The target was D-alanine--poly(phosphoribitol) ligase subunit 2 from Monoglobus pectinilyticus.

Target sequence: MNELIEILSGICSGEGFENSEDLIADGFLDSLDIVQVSAELENNFDIEITPVDVTRDNFKSVNSIYEMIKRLEQE

Starting minibinder sequence: SSERERNEDRAFAVEIFLLKYLLENGIDEDEAKEVVEIFMEKAEENGFLSFATLKELAEEVDDELVKEIIKDAIELIEEL

Modelled complex:
């Protein structure tokens, strides 16, 4: 979790993303950010993010991203 | 989980992976973002987001390099 928050803080400039219920709608992440976040997550957690994983629900909050990471680590 | 939700998930994945492929092939960020925005807007205007529709829209792209990158990305997403 702390590693995820550090990655997001380097990409999301600004405060409050940790409490967002929709990171995309609230403007913390755009499409370019999601490409960058995905690449950093793959490298830092040794996971593979494929098109099936790239959904708005998976990327909408810090908790949803974390749950996606946990699932992918077990595959 | 509706047909609309499944269509929205496919649209989101296509948008992100098109952008990824354009960037990996050396297309600059501003151009890649614009290309994807226009492409996805046209796809939504056609209603149902099918791979056949996406391939047809790709043929309307003027830049031959960009066209081939888009076509390759669509084929890879379809194979999953």
């Amino acid at each position: 979790m702390n590693e995820l928050i550090e990655i997001l803080s380097g990409i999301c400039s600004g405060e409050g993303f940790e409490n967002s219920e929709d990171l995309i709608a609230d403007g913390f992440l755009d499409s370019l950010d999601i490409v960058q976040v995905s690449a950093e997550l793959e490298n830092n957690f040794d996971i593979e993010i494929t098109p099936v994983d790239v959904t708005r629900d998976n990327f909408k909050s810090v908790n949803s991203i974390y749950e996606m990471i946990k699932r992918l680590e077990q595959e | 989980s509706s047909e609309r939700e499944r269509n929205e998930d496919r649209a989101f994945a296509v948008e992100i992976f098109l952008l990824k492929y354009l960037l990996e092939n050396g297309i600059d960020e501003d151009e890649a973002k614009e290309v994807v925005e226009i492409f996805m807007e046209k796809a939504e205007e056609n209603g149902f987001l099918s791979f056949a529709t996406l391939k047809e829209l790709a043929e309307e792209v003027d830049d031959e390099l960009v066209k081939e990158i888009i076509k390759d990305a669509i084929e890879l997403i379809e194979e999953l």

All structures and effects on binding were predicted by computation, not measured.

The first candidate carried the binder edits I16L and E29F, and its predicted affinity was far lower than that of the starting design. I16, on helix 1, had rested against target S31, I34 and V54, while E29, on helix 2, had touched target L32. The edited binder could not be placed reliably on the target. Leucine branches differently from isoleucine and may have fitted poorly, but the bulky phenylalanine could also have been responsible. The starting design remained the current lead.

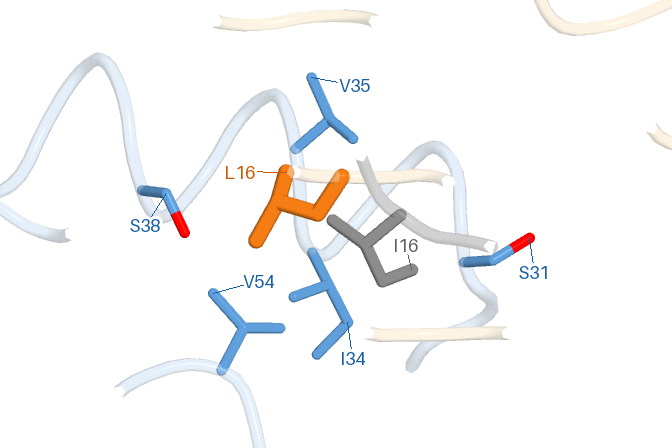
Binder edit I16L near target S31, I34 and V54, with the old side chain in gray, the new one in orange and target residues in blue. Here and below, any dashes link polar atoms that lie close in one sampled model; the text counts only contacts that most of the models share.

D9T with L19H was predicted to be very harmful. On binder helix 1, D9 had contacted target T55, and L19 had lain across target S31, L32 and V35. No dependable binding arrangement emerged. A polar histidine plausibly suited that largely hydrophobic patch less well than leucine, although its effect was not isolated.

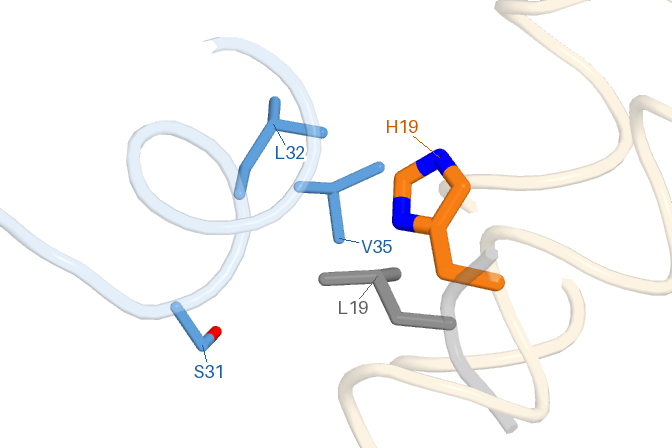
Binder edit L19H beside target S31, L32 and V35.

A candidate combining F12W and K20I was less likely to bind, by the model. Binder F12 had nestled among target I24, I34, V54, T55 and R56. Tryptophan kept these neighbours and also reached target F59, while binder I20 touched target V35 as the lysine had. The contacts did not explain the decline, but reaching more of the target was evidently no guarantee of improvement.

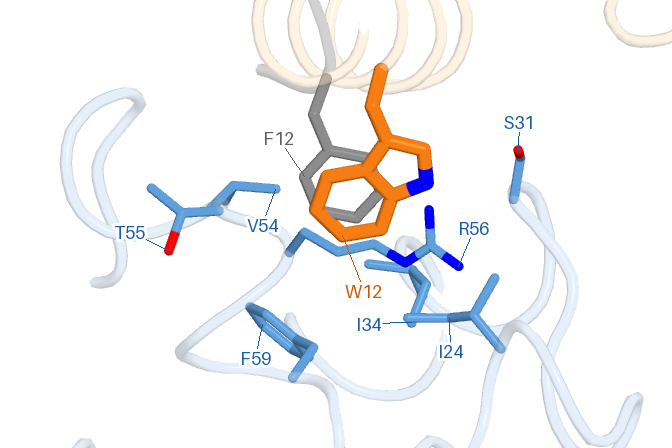
Binder edit F12W among target I24, I34, V54, R56 and F59.

D9S and L80V together left predicted affinity about the same. The short serine lost touch with target T55, and binder A13 no longer met target P51. At the binder's C-terminus, valine kept leucine's contact with target P51 and added V52. These changes may have offset one another, and the edits were not kept.

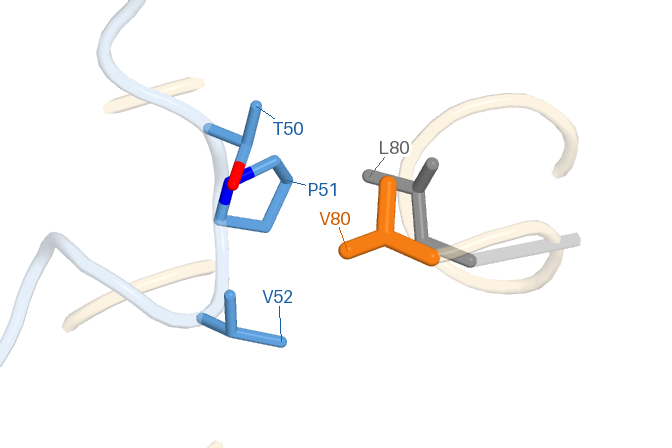
Binder edit L80V near target T50, P51 and V52.

The pairing of D9E with F17L was predicted to be harmless, without being helpful. The longer glutamate stayed against target T55 and formed a hydrogen bond to the backbone of R56. Leucine retained target P51 and V54 but gave up T50, which the phenylalanine ring had reached. Elsewhere, binder E15 and L80 gained packing against target S31 and V52 respectively, while binder A13 and I77 lost target P51. The current lead was unchanged.

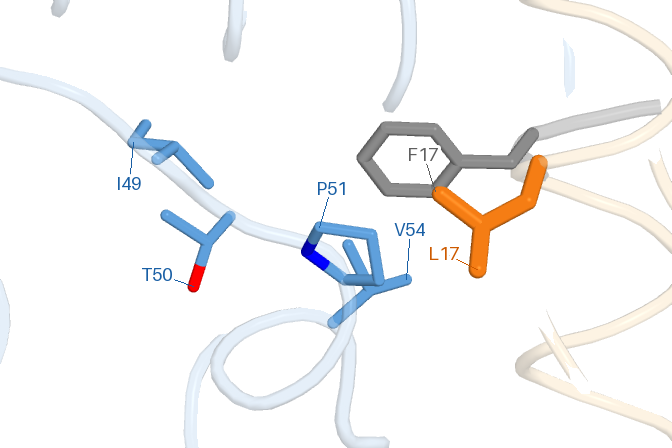
Binder edit F17L beside target T50, P51 and V54.

With F12R and L80S, the binder became far less likely to bind, by the model. Its position on the target was too uncertain for new contacts to be read. Arginine put a charge where phenylalanine had met the hydrocarbon side chains of target I24, I34 and V54, and serine replaced the leucine beside target P51. The cost of burying a charge offered a plausible explanation, though either edit could have contributed.

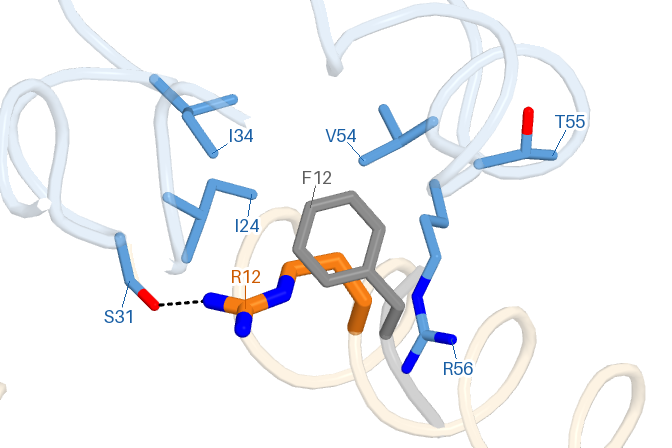
Binder edit F12R with target I24, I34, V54 and R56.

Predicted affinity was lower for the candidate bearing A13Y and F17I. Binder A13 had touched target P51, whereas the much larger tyrosine met V54. Isoleucine at binder position 17 kept only target P51, losing T50 and V54. Although binder E15 gained packing on target S31, binder D9 parted from target T55, and binder L19 from target L32 and V35. Losses so far apart suggested that helix 1 had shifted in its seat.

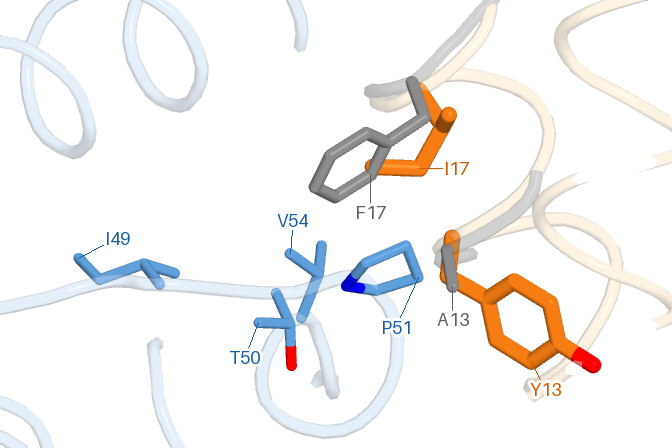
Binder edits F17I and A13Y near target T50, P51 and V54.

K20R plus E29I made little difference to predicted affinity. Arginine preserved the contact with target V35 and added a salt bridge to target E42, and isoleucine took over the glutamate's contact with target L32. An exposed ion pair competes with water, which may explain why this one brought no evident benefit. The starting design was still the current lead.

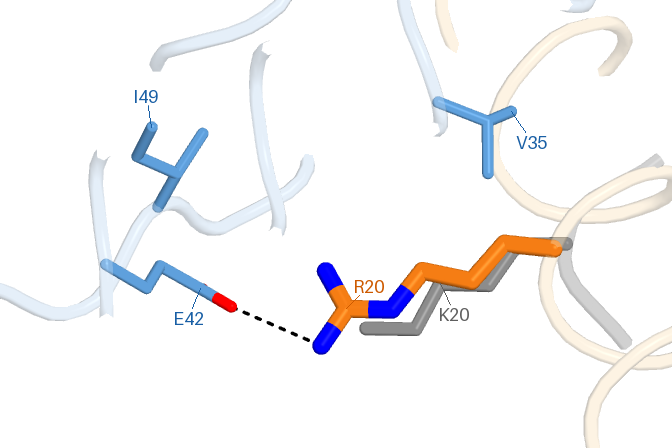
Binder edit K20R with target V35, E42 and I49.

The edits E5K and K71L were predicted to be very helpful. Near the start of binder helix 1, E5 had made no persistent contact, whereas lysine formed a salt bridge with target D57. Reversing the charge probably replaced repulsion with attraction at the edge of the interface. Binder position 71, on helix 4, had no lasting target contact before or after, though leucine could have helped through the binder's own fold. Both edits were carried forward as the new current lead.

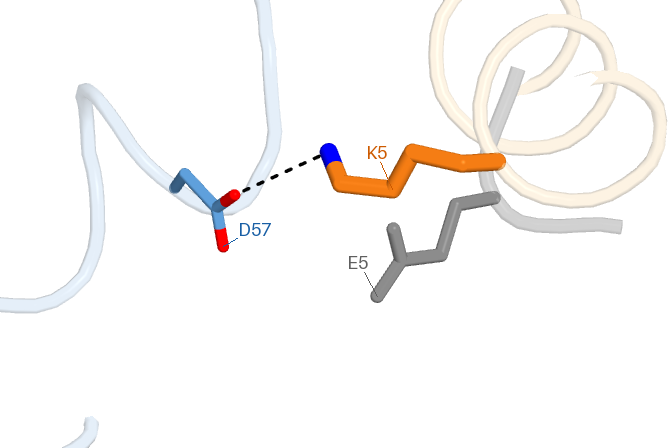
Binder edit E5K opposite target D57.

Adding F17Y and E29P to that lead lowered predicted affinity. Tyrosine kept the ring's contacts with target T50, P51 and V54 and made a hydrogen bond to the backbone of target I49. Proline only grazed target L32, which binder L23 now contacted, and binder E15 lost its hydrogen bond to target S31. Proline lacks the backbone NH that helices rely on, so a disturbed helix 2 may have outweighed the new bond.

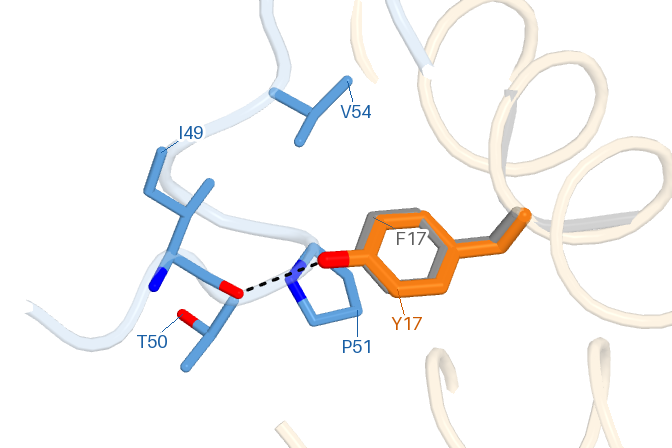
Binder edit F17Y beside target I49, T50, P51 and V54.

A candidate with F17Y and E78A was far less likely to bind than the current lead, by the model. Tyrosine again preserved the ring's packing and bonded to the backbone of target I49, while binder A13 lost target P51. Binder position 78, on helix 4, had no regular partner on the target as either glutamate or alanine. The contacts left so large a decline unexplained.

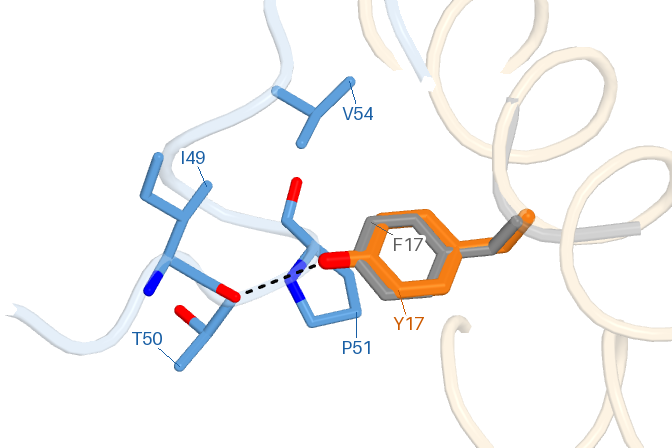
Binder edit F17Y with target residues I49 to P51 and V54.

D9S combined with F12L gave much lower predicted affinity. The binder took up a different position, in which residue 9 left target T55 and merely brushed Q36, and L12 held none of the phenylalanine's contacts. Since D9S had been tolerated in an earlier pairing, suspicion fell mainly on the loss of the aromatic ring, whose space leucine may have been too small to fill.

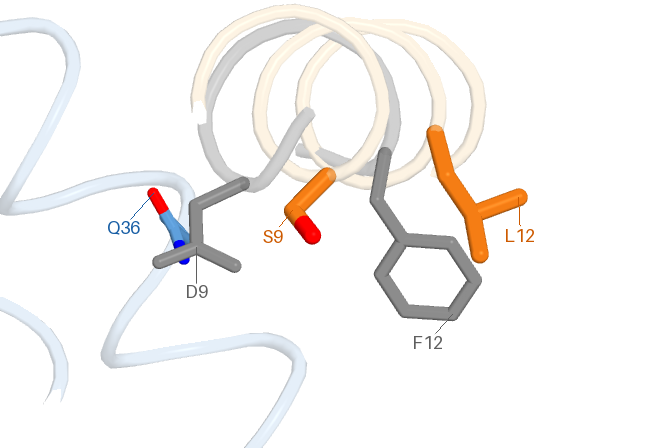
Binder edits F12L and D9S with target Q36, the old binder superimposed on the new pose.

Introducing E15P and I77D was predicted to do great harm. Binder E15 had packed against target S31 and hydrogen-bonded to it, and proline did neither. On helix 4, aspartate scarcely reached target P51, where isoleucine had rested, and binder A13 lost that residue too. A proline within the main binding helix and a charge beside a nonpolar ring were both credible causes.

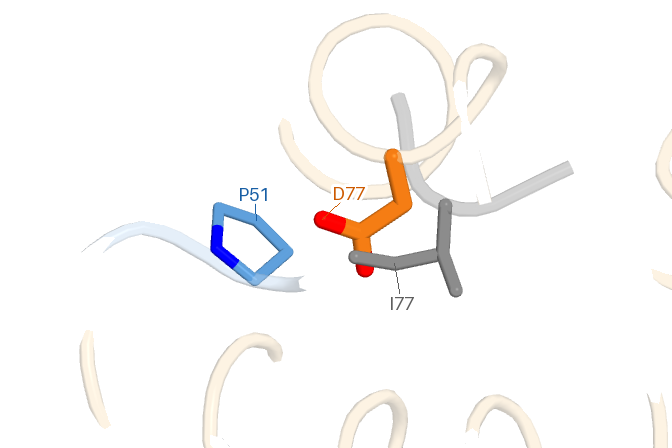
Binder edit I77D near target P51.

For L19E with K33F, predicted affinity fell steeply. Binder L19 had covered target S31, L32 and V35, while K33, on helix 2, had only skimmed target L32 in the current lead. The binder now sat differently, and neither new side chain found a stable partner. As in the histidine candidate, a polar replacement for L19 accompanied a large decline, suggesting that this patch preferred a nonpolar cover.

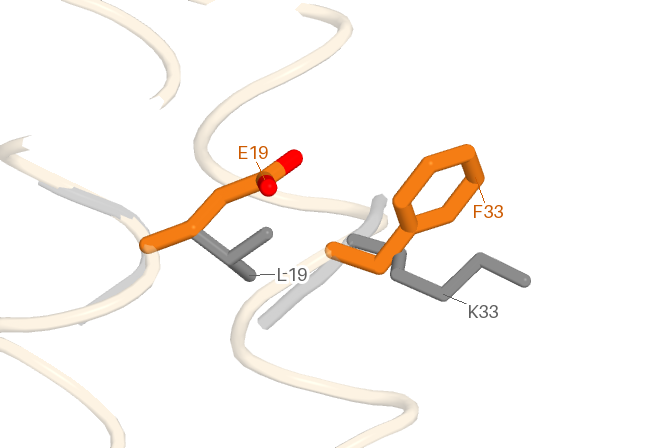
Binder edits L19E and K33F, with the old binder overlaid on the new pose and no target residue near enough to draw.

F17Y together with L80Q raised predicted affinity. Tyrosine again added the hydrogen bond to the backbone of target I49 while keeping T50, P51 and V54. Glutamine maintained the contacts that binder L80 had with target P51 and V52, although binder A13 lost P51. A polar amide may have suited the chain end, with its methylene groups still available for packing. Tyrosine had made the same bond in two candidates that fared worse, so that bond alone did not decide the outcome. Both edits joined E5K and K71L in the current lead.

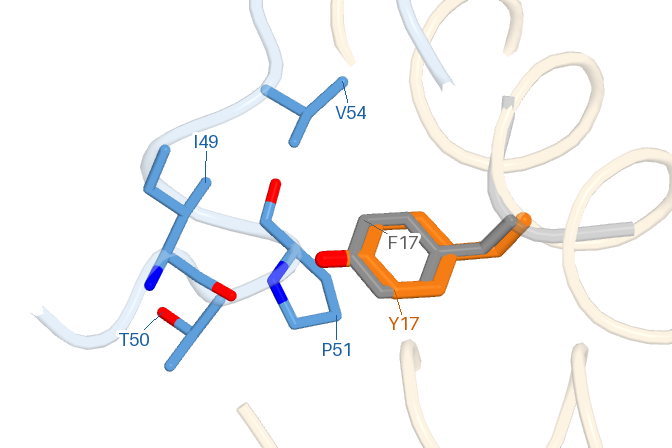
Binder edit F17Y shown against target I49, T50, P51 and V54.

The candidate containing F12Y and I77R was much less likely to bind, by the model. Tyrosine kept target V54, T55 and R56 but lost I24 and I34, perhaps because its hydroxyl was poorly accommodated beside them. Arginine still touched target P51, but neighbouring binder L76 no longer did. Binder E15 lost its hydrogen bond to target S31, and a new salt bridge from binder K33 to target D30 apparently did not compensate.

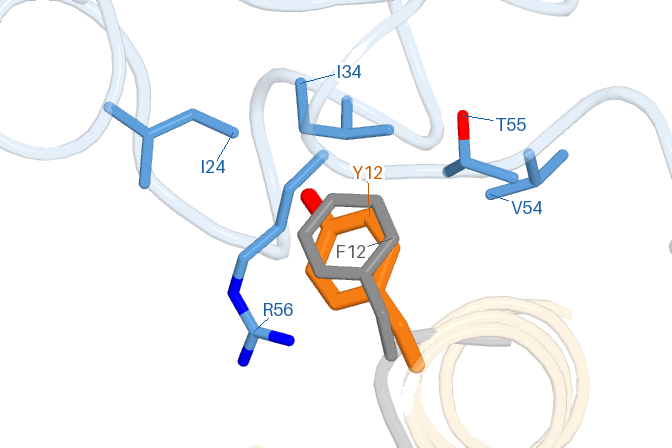
Binder edit F12Y among target I24, I34, V54, T55 and R56.

L19V and E60G were predicted to be harmless but offered no gain. Valine gave up target S31 while holding L32 and V35, consistent with nonpolar character mattering more here than exact size. Binder position 60, on helix 3, engaged the target in neither form. The bond from binder E15 to target S31 again disappeared as binder K33 paired with target D30. The current lead was retained.

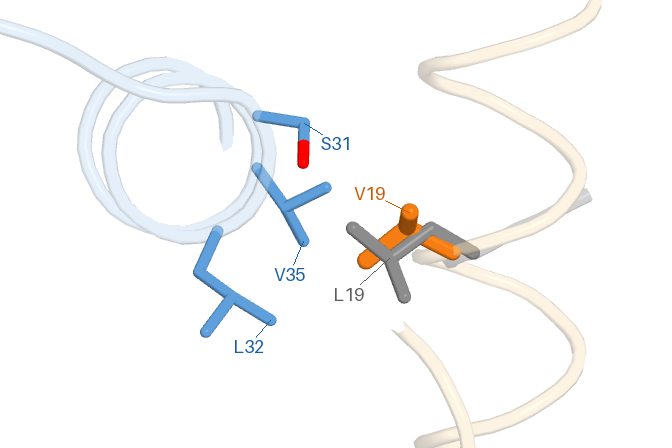
Binder edit L19V beside target S31, L32 and V35.

With Y21G and D28P, the binder was about as likely to bind as before, by the model. Neither position 21 on helix 1 nor position 28 in the following loop had a sustained target contact before or after, which probably helped the binder tolerate such drastic substitutions. The edits were not adopted.

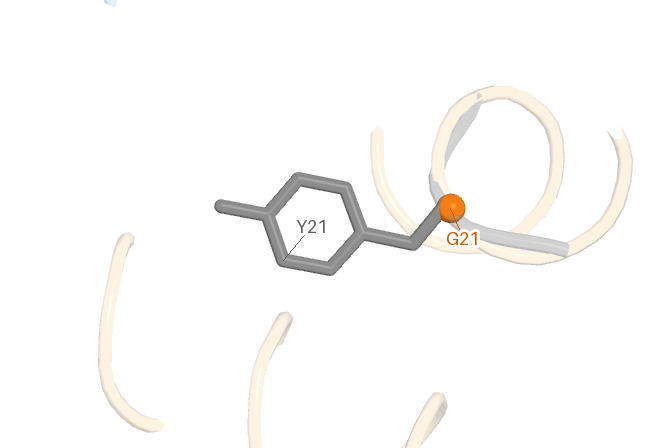
Binder edit Y21G, with no target residue close enough to be shown.

The best design overall carried E5K, F17Y, K71L and L80Q. Its interface was modelled with confidence, and its predicted affinity was far higher than that of the starting design.

Final sequence: SSERKRNEDRAFAVEIYLLKYLLENGIDEDEAKEVVEIFMEKAEENGFLSFATLKELAEEVDDELVKEIILDAIELIEEQ

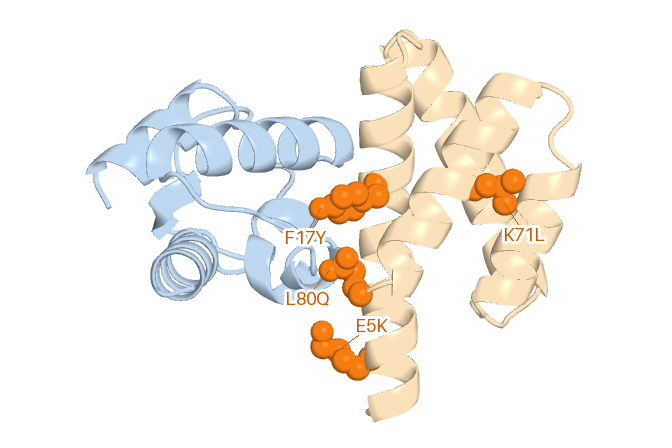
The whole final complex, with the target in pale blue, the binder in pale orange and the side chains changed by E5K, F17Y, K71L and L80Q as orange spheres.

The predictions favored a binder whose first helix laid a hydrophobic face on the target. Phenylalanine at binder position 12 met target I24, I34 and V54, and every candidate that replaced it fared worse, though always alongside another edit. Binder I16 lay against target I34 and V54, and an aliphatic residue at binder position 19, leucine or valine, covered target L32 and V35. An aromatic ring at binder position 17, with binder L76 and I77, gathered around target P51.

Around this core, the favored design had polar side chains: binder K5 opposite the negative charge of target D57, Y17 bonded to the backbone of target I49, E15 bonded to target S31, and Q80 beside target P51 and V52. The gains came from pairs of edits, E5K with K71L and F17Y with L80Q. The predictions argued against polar or charged groups at binder positions 12, 19 and 77, prolines in the contacting helices, and extra bulk at position 13 combined with loss of the ring at 17. An added hydrogen bond or salt bridge did not reliably raise predicted affinity, and both improvements kept the central hydrophobic contacts intact.